Q: The target is a (2Fe-2S)-binding protein from Cyanobacteriota: MTFQHPSSSPSPSSPSSHPPISPSISLHFPNTDYPAIAVDPHQPLYANLTLHNSPILFGCRTGICGTCLVAATGDMLSADADEQEVLDILAPHCPTVRLACQIHAIGDLTLTPLQQNPS

The starting minibinder is: GNFYREFIERMLNFIDELLRKYRDHPRVRRLLRRKKRFYERAKEALEHGHHHHHEEEFFDFLEEMLEAGMTPEEAQEAMQANILNQIALILANQ

Co-folded model of the target and the binder:
């Protein structure tokens, strides 16, 4: 192993990638002891989340009870009308607030449970 | 034991107390009625043995709390604190 530019493959970004069928995405939980995790975006987020790997509390997982409310940023589909009805109760006009059980991720996400008012 | 039944009953009582406290707050009451409906469905599922997939996942989540070392009281307080935080959010945003 050399310490400098080794004579390895010189073009790591040359080939046009044909992505794997199901690339993983990263979920981040800032200001918590939970490290980032990789999940399959074709599964519901809650299928990959437990108390051991996530600070998020879940209830109904159908989007009716609101228990899984989070601040969410990143690449995801917009809330549908059913989810938006609950969000309008909890946090009208707050575009970064979602129900974690209803998120359809497209890319990496940052998720923060709404525990208290941020300053 | 009766952990699930007692948990659900305590949550329903807590929600009913909050409904009385927030009688003049329509958005808080809409949230509380949705949560009440969920716990009533969970109670019915538990009592009749007919579990939909989502009720089973909720019961599994409660078991995870105990397996993580939470006492039943701590699990109860976590779920109650979640409701109180959401009420505070509604009240702060009007």
């Amino acid at each position: 192993m050399t310490f400098q530019h080794p004579s390895s493959s010189p073009s790591p970004s040359s080939p046009s990638s044909h992505p794997p069928i199901s690339p993983s995405i990263s979920l981040h939980f800032p200001n918590t002891d939970y490290p980032a995790i990789a999940v399959d975006p074709h599964q519901p987020l809650y299928a990959n989340l437990t108390l051991h790997n996530s600070p998020i509390l879940f209830g109904c997982r159908t989007g009716i009870c609101g228990t899984c409310l989070v601040a969410a940023t990143g690449d995801m589909l917009s809330a549908d009308a059913d989810e938006q009805e609950v969000l309008d109760i909890l946090a009208p006009h707050c575009p970064t607030v979602r129900l974690a059980c209803q998120i359809h991720a497209i890319g990496d996400l940052t998720l923060t449970p709404l525990q208290q008012n941020p300053s | 034991g009766n952990f699930y039944r007692e948990f659900i009953e305590r949550m329903l009582n807590f929600i009913d107390e909050l409904l009385r406290k927030y009688r003049d707050h329509p958005r808080v009451r809409r949230l509380l009625r949705r949560k009440k409906r969920f716990y009533e469905r969970a109670k019915e599922a538990l009592e009749h043995g007919h579990h939909h997939h989502h009720e089973e996942e909720f019961f599994d989540f409660l078991e995870e709390m105990l397996e993580a070392g939470m006492t039943p009281e701590e699990a109860q307080e976590a779920m109650q604190a979640n409701i109180l935080n959401q009420i505070a959010l509604i009240l702060a945003n009007q």

A: All structures and binding changes here are computed predictions, not laboratory measurements.

Q: Binder Phe61 rests against target Leu51 and Leu57. Does phenylalanine 61 to histidine improve predicted binding?

A: No, it is predicted to bind worse. His61 leaves both leucines for target Phe58 and Arg61, hydrogen bonding to the former's backbone. That probably fails to repay the lost hydrophobic contact.

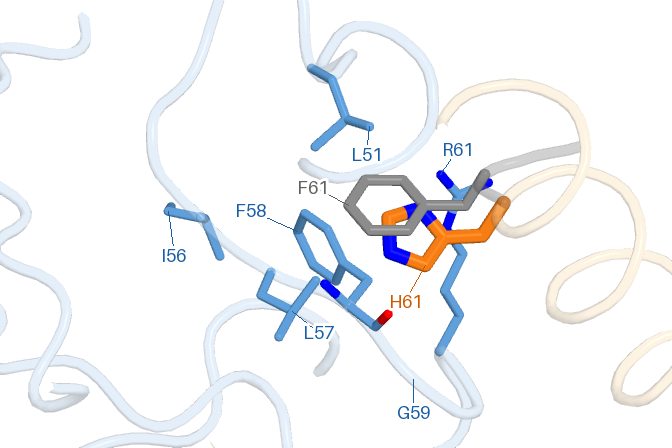
Phenylalanine 61 (gray) to histidine (orange), with target Leu51, Leu57, Phe58 and Arg61 (blue). Each close-up shows one of several predicted models, with close polar atoms joined by dashes; only those that persist from model to model count as bonds in the text.

Q: Binder Asp24 and Ala75 have no steady target partners. Does combining aspartate 24 to histidine, phenylalanine 61 to tyrosine and alanine 75 to isoleucine favor binding?

A: It disfavors predicted binding. Tyr61 also abandons the leucines, meeting target Phe58, Gly59 and Arg61. That may be the cost, though no mutation is isolated.

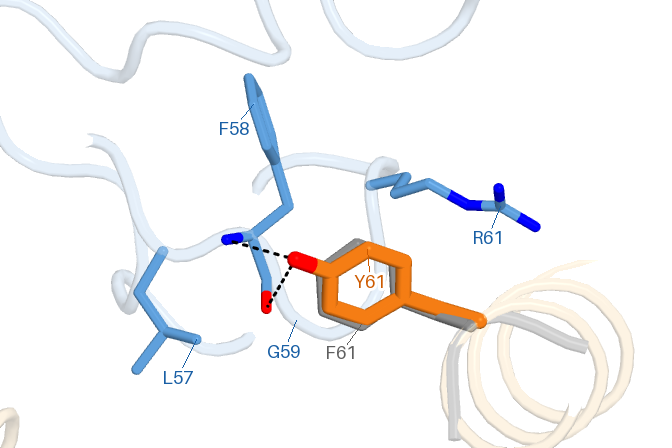
Phenylalanine 61 to tyrosine, overlaid near target Leu57, Phe58, Gly59 and Arg61.

Q: The binder's Phe58 lies against target Gly59. Which way does phenylalanine 58 to leucine shift affinity?

A: Downward, in the prediction. Leu58 only grazes Gly59. Glycine leaves the backbone exposed, and a flat ring probably covers it better.

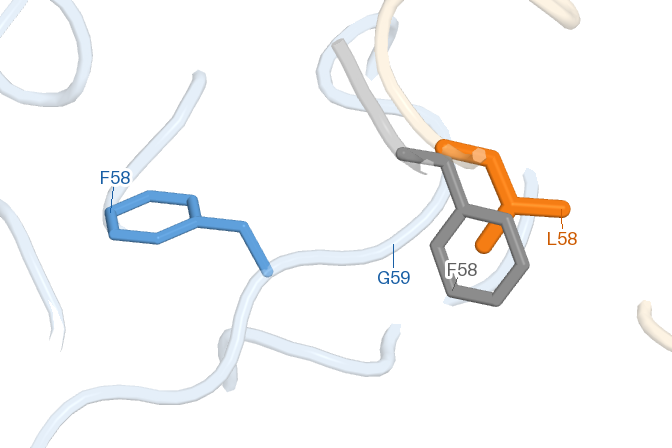
Binder phenylalanine 58 to leucine, beside target Phe58 and Gly59.

Q: Binder Lys35 hydrogen bonds to target Cys65's backbone, and binder Glu57 forms a salt bridge with target Arg61. Should lysine 35 to aspartate, glutamate 57 to methionine and phenylalanine 61 to tyrosine together leave binding intact?

A: Expect a change for the worse. The binder shifts and both links disappear. Asp35 brushes target Ile64, Met57 meets Thr62, and Tyr61 lies along Gly59, Cys60 and Arg61. The lost polar links may matter, but the effects cannot be separated.

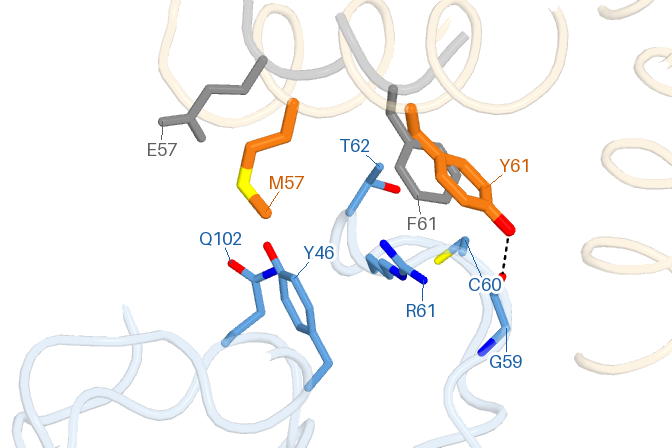
Phenylalanine 61 to tyrosine and glutamate 57 to methionine, overlaid near target Gly59, Arg61 and Thr62.

Q: Binder Glu64 touches target Thr50 and hydrogen bonds to Leu51's backbone. True or false: glutamate 64 to methionine changes binding very little.

A: False; predicted binding deteriorates. Met64 keeps Thr50 but loses the hydrogen bond. This spot may prefer a polar side chain.

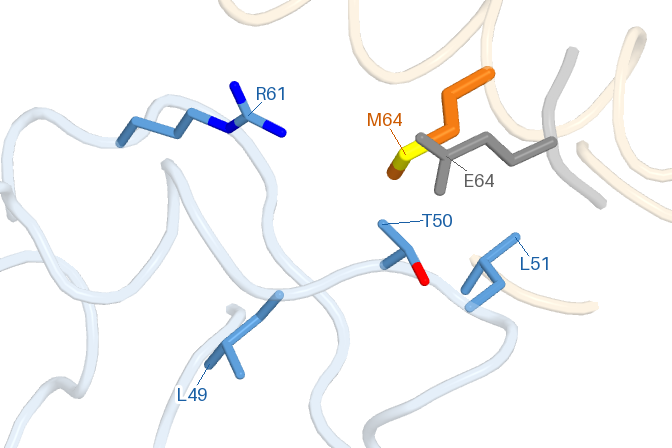
Glutamate 64 to methionine, beside target Thr50 and Leu51.

Q: Binder Arg37 has no steady target contact. What would you expect from arginine 37 to methionine?

A: Expect much stronger binding, making this mutant the best design so far. Met37 only skims target Ile64, so the contacts do not explain such a large gain.

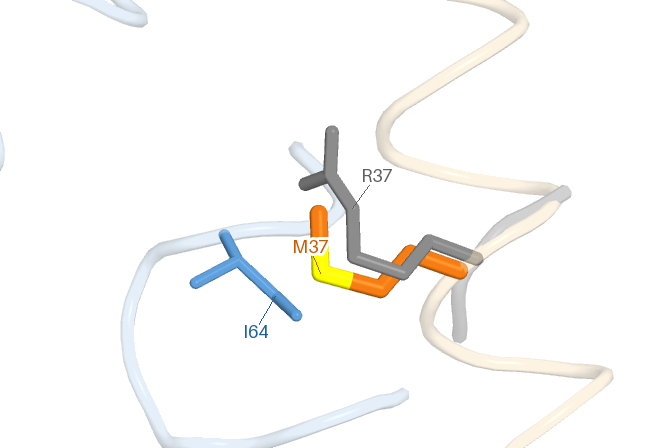
Arginine 37 to methionine, beside target Ile64.

Q: With Met37 carried forward, binder Gln86 touches target Leu90 and hydrogen bonds to Gly66's backbone. Does glutamine 86 to asparagine improve binding?

A: No, predicted binding stays about the same, so Gln86 remains. The shorter amide keeps Leu90 but loses the bond. Either that bond is dispensable, or new packing of binder Leu89 against target Leu90 compensates.

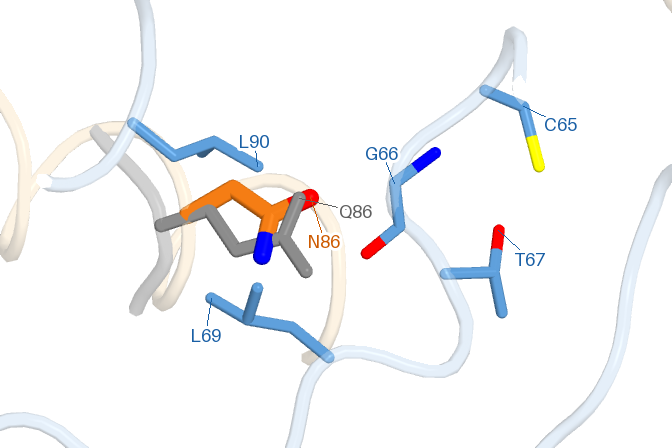
Glutamine 86 to asparagine, beside target Gly66 and Leu90.

Q: Binder Leu89 lightly touches target Leu69, Leu90, Ala91 and Leu114. Does leucine 89 to tyrosine favor or disfavor binding?

A: It strongly disfavors predicted binding, and the mutant cannot be placed reliably. A bulky ring with a hydroxyl may not fit among those nonpolar residues.

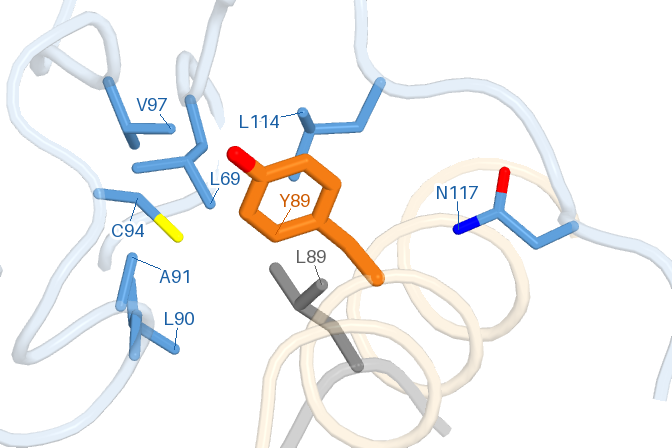
Leucine 89 to tyrosine, among target Leu69, Leu90, Ala91 and Leu114.

Q: Binder Leu31, Lys35 and Glu57 contact target Leu90, Cys65 and Arg61, respectively. Where does affinity go with leucine 31 to phenylalanine, lysine 35 to leucine and glutamate 57 to leucine?

A: Predicted affinity drops sharply, with no trustworthy arrangement of the complex. Leucine cannot supply lysine's hydrogen bond, and phenylalanine might crowd its neighbors, but any of the three could be responsible.

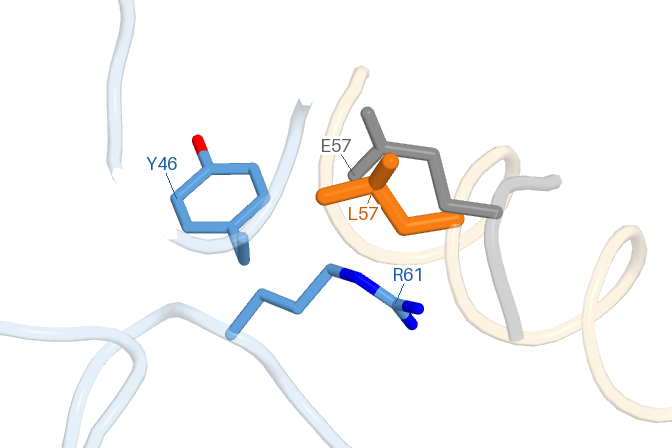
Glutamate 57 to leucine, overlaid on the earlier pose near target Tyr46 and Arg61.

Q: Should leucine 31 to isoleucine alone, at that contact with target Leu90, leave binding intact or change it?

A: Expect a change for the better; Ile31 joins Met37 in the best design so far. It still touches Leu90, so the contacts offer no explanation, though its different branching may fit more snugly.

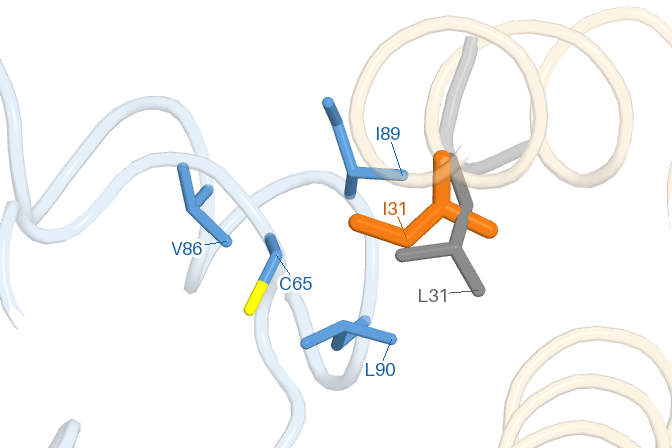
Leucine 31 to isoleucine, near target Val86, Ile89 and Leu90.

Q: Back to binder Gln86, against target Gly66 and Leu90. True or false: glutamine 86 to arginine changes binding very little.

A: False; predicted binding deteriorates badly, and the binder's placement becomes uncertain. A long, charged side chain is probably hard to accommodate beside Leu90.

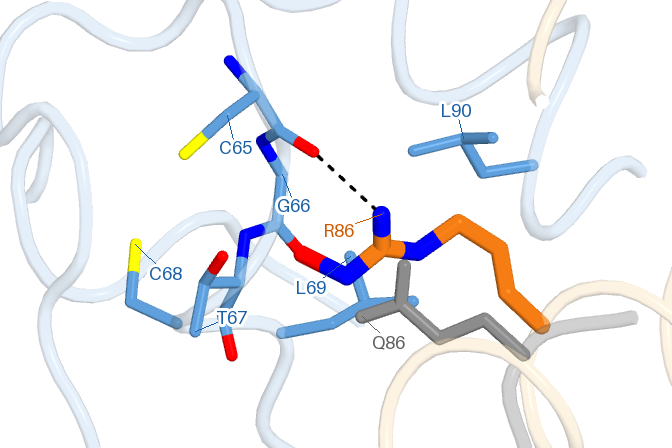
Glutamine 86 to arginine, near target Gly66, Leu69 and Leu90.

Q: Binder His54, in a loop, touches target Arg61 and Thr62, while binder Gln80 has no steady partner. What about histidine 54 to glutamate, glutamine 80 to arginine and glutamine 86 to asparagine?

A: Expect weaker binding. Glu54 keeps only Thr62, Arg80 finds no lasting contact, and Asn86 again loses the bond to target Gly66. Since Asn86 alone changes little, suspicion falls on the other two.

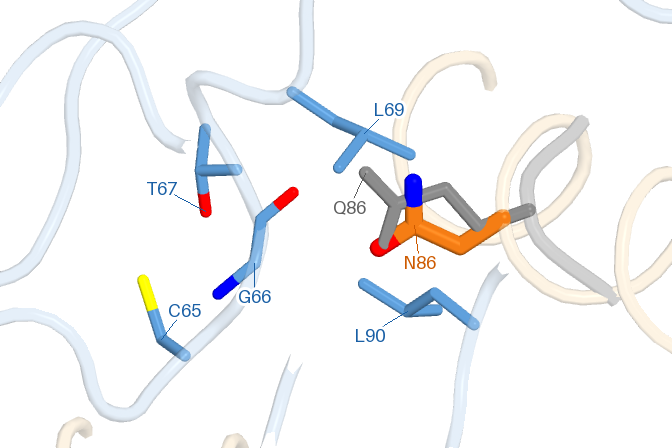
Glutamine 86 to asparagine, near target Gly66, Thr67 and Leu90.

Q: Does histidine 54 to glutamate by itself, beside target Arg61 and Thr62, improve binding?

A: No, it is predicted to bind worse, which could account for the previous mutant too. Despite its opposite charge, Glu54 loses Arg61 and touches only Thr62. Histidine's ring probably offers the arginine a better packing surface.

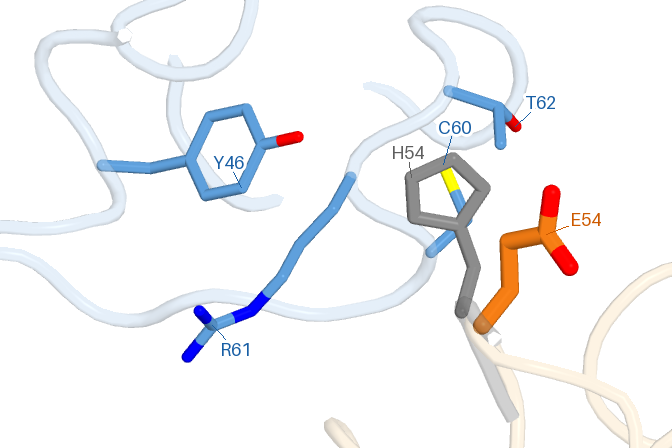
Histidine 54 to glutamate, near target Tyr46, Arg61 and Thr62.

Q: Binder Glu64 touches target Thr50 and Leu51, bonding to the latter's backbone. Does glutamate 64 to threonine favor or disfavor binding?

A: Neither, in the prediction, so Glu64 stays. Thr64 keeps only Thr50, while binder His54 gains target Tyr46. The hydrogen bond appears dispensable, at least with a small polar replacement.

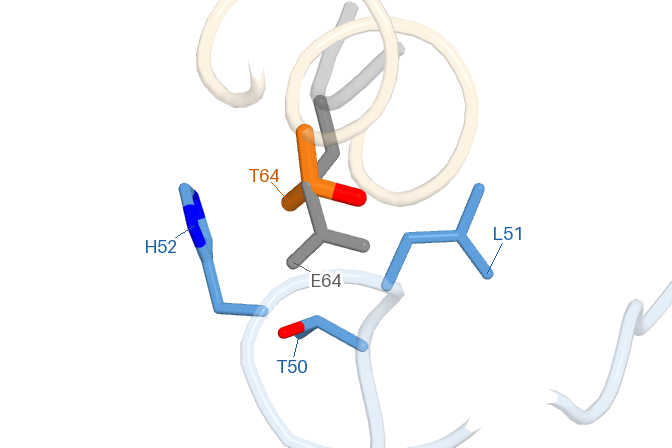
Glutamate 64 to threonine, beside target Thr50, Leu51 and His52.

Q: Binder Lys35 lies against target Cys65 and bonds to its backbone. Which way does lysine 35 to phenylalanine move affinity?

A: Steeply downward, as modelled. Phe35 touches Cys65 without the bond, and the binder shifts, pulling its Phe38 off target Gly59 and Cys60. Lysine probably helps anchor the helix on this loop.

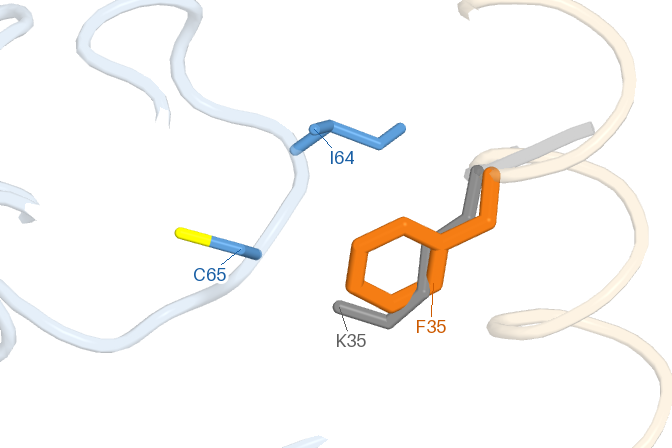
Lysine 35 to phenylalanine, overlaid near target Ile64 and Cys65.

Q: Binder Arg34 pairs with target Glu85, touches Val86 and bonds to Ile64's backbone. Binder Met37 skims Ile64, and binder Phe38 covers target Gly59 and Cys60. Should arginine 34 to leucine, methionine 37 to arginine and phenylalanine 38 to valine leave binding intact?

A: Expect a large change for the worse, with no dependable placement. Undoing the Met37 gain might suffice, though losing Arg34's polar links and Phe38's ring plausibly adds to it.

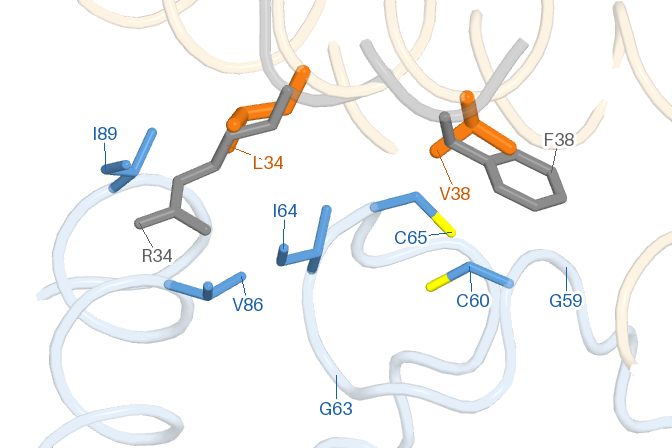
Phenylalanine 38 to valine and arginine 34 to leucine, near target Gly59, Cys60, Ile64 and Val86.

Q: Binder Asn82 touches target Leu57 and hydrogen bonds to Thr67's backbone. True or false: asparagine 82 to leucine changes binding very little.

A: False; predicted binding deteriorates greatly, and no convincing complex emerges. Leucine is similar in size but nonpolar, so it probably leaves that backbone without a partner.

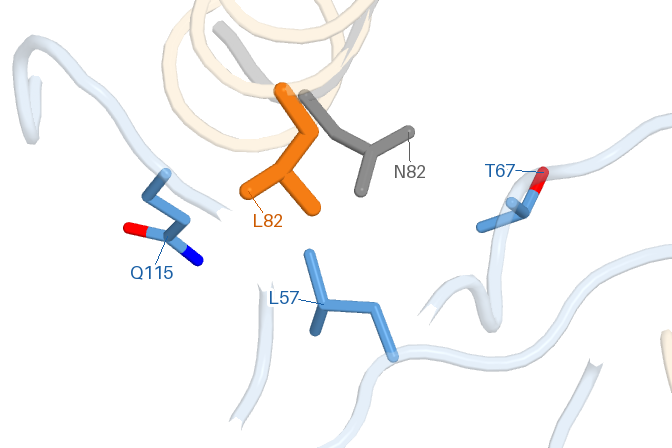
Asparagine 82 to leucine, overlaid on the earlier pose near target Leu57 and Thr67.

Q: Binder Phe61 touches target Leu51 and Leu57, binder Glu64 holds Thr50 and Leu51, and binder Ala78 just reaches Leu57. What would you expect from phenylalanine 61 to aspartate, glutamate 64 to aspartate and alanine 78 to lysine?

A: Expect stronger binding; all three enter the best design so far. Asp61 forms a salt bridge with target Arg61, Asp64 touches Leu51, and Lys78 lies against Leu57. Lysine's long chain may replace some of the ring's packing while aspartate adds a charge pair, but the credit belongs to the set.

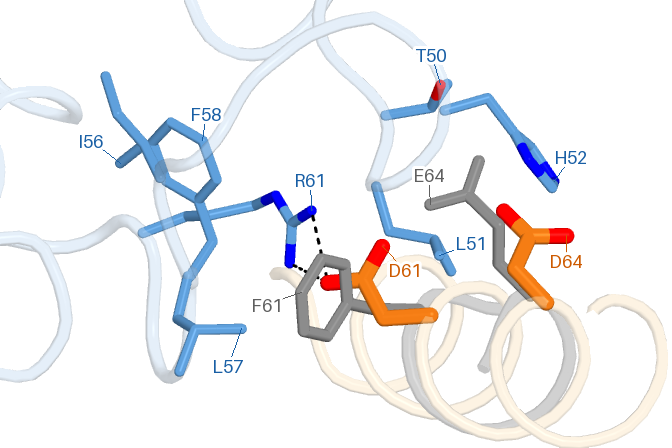
Phenylalanine 61 to aspartate and glutamate 64 to aspartate, near target Leu51, Leu57 and Arg61.

Q: Binder Asp61 now pairs with target Arg61, binder Asn82 holds Leu57 and Thr67, and binder Asn93 grazes target Leu90 and Ala91. Do aspartate 61 to methionine, asparagine 82 to arginine and asparagine 93 to leucine improve binding?

A: No, predicted binding stays about the same, and none is kept. Met61 meets target Gly59, Leu93 meets Ala91, and Arg82 bonds to the backbones of target Thr67, Leu69 and Leu114. Those bonds may offset the lost salt bridge.

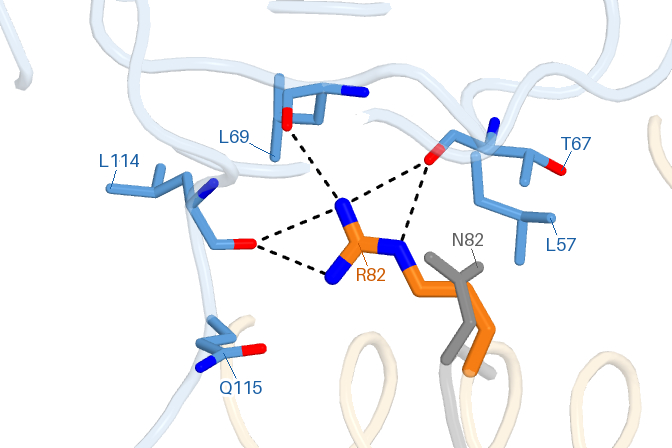
Asparagine 82 to arginine, near target Leu57, Thr67, Leu69 and Leu114.

Q: Which design is best overall?

A: The one carrying Ile31, Met37, Asp61, Asp64 and Lys78, predicted to bind far better than the start, with a confidently modelled interface: GNFYREFIERMLNFIDELLRKYRDHPRVRRILRRKKMFYERAKEALEHGHHHHHEEEFFDDLEDMLEAGMTPEEAQEKMQANILNQIALILANQ

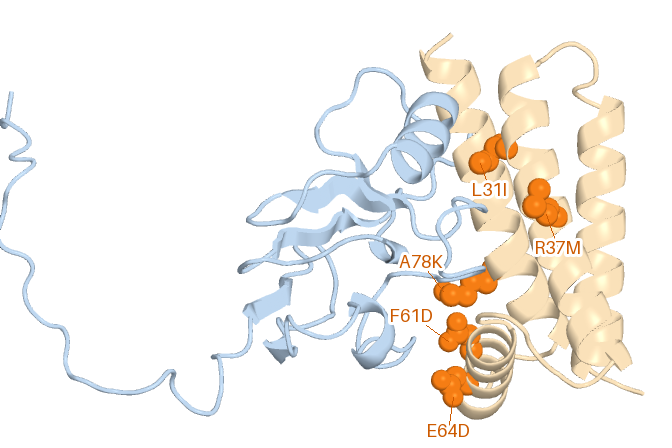
The final complex, with the target pale blue, the binder pale orange and side chains that differ from the start as orange spheres.

Q: What does this target want from a binder?

A: The predictions favor hydrogen-bond donors facing its loop backbone: Lys35 for target Cys65, and Asn82, or perhaps arginine, for target Thr67. They favor rings, with binder Phe38 and Phe58 over target Gly59 and binder His54 against target Arg61. Moderate-sized hydrophobic residues suit positions 31 and 37, with isoleucine against target Leu90 and methionine against target Ile64. Salt bridges join binder Arg34 to target Glu85 and binder Asp61 to target Arg61, though neither is tested alone, and Asp61 is favored in company with Asp64 and Lys78.

Binder positions 64 and 86 tolerate shorter polar residues. The predictions argue against hydrophobic replacements at 35, 64 or 82, giving up the rings at 54 or 58, histidine at 61, arginine at 37 or 86, and tyrosine at 89.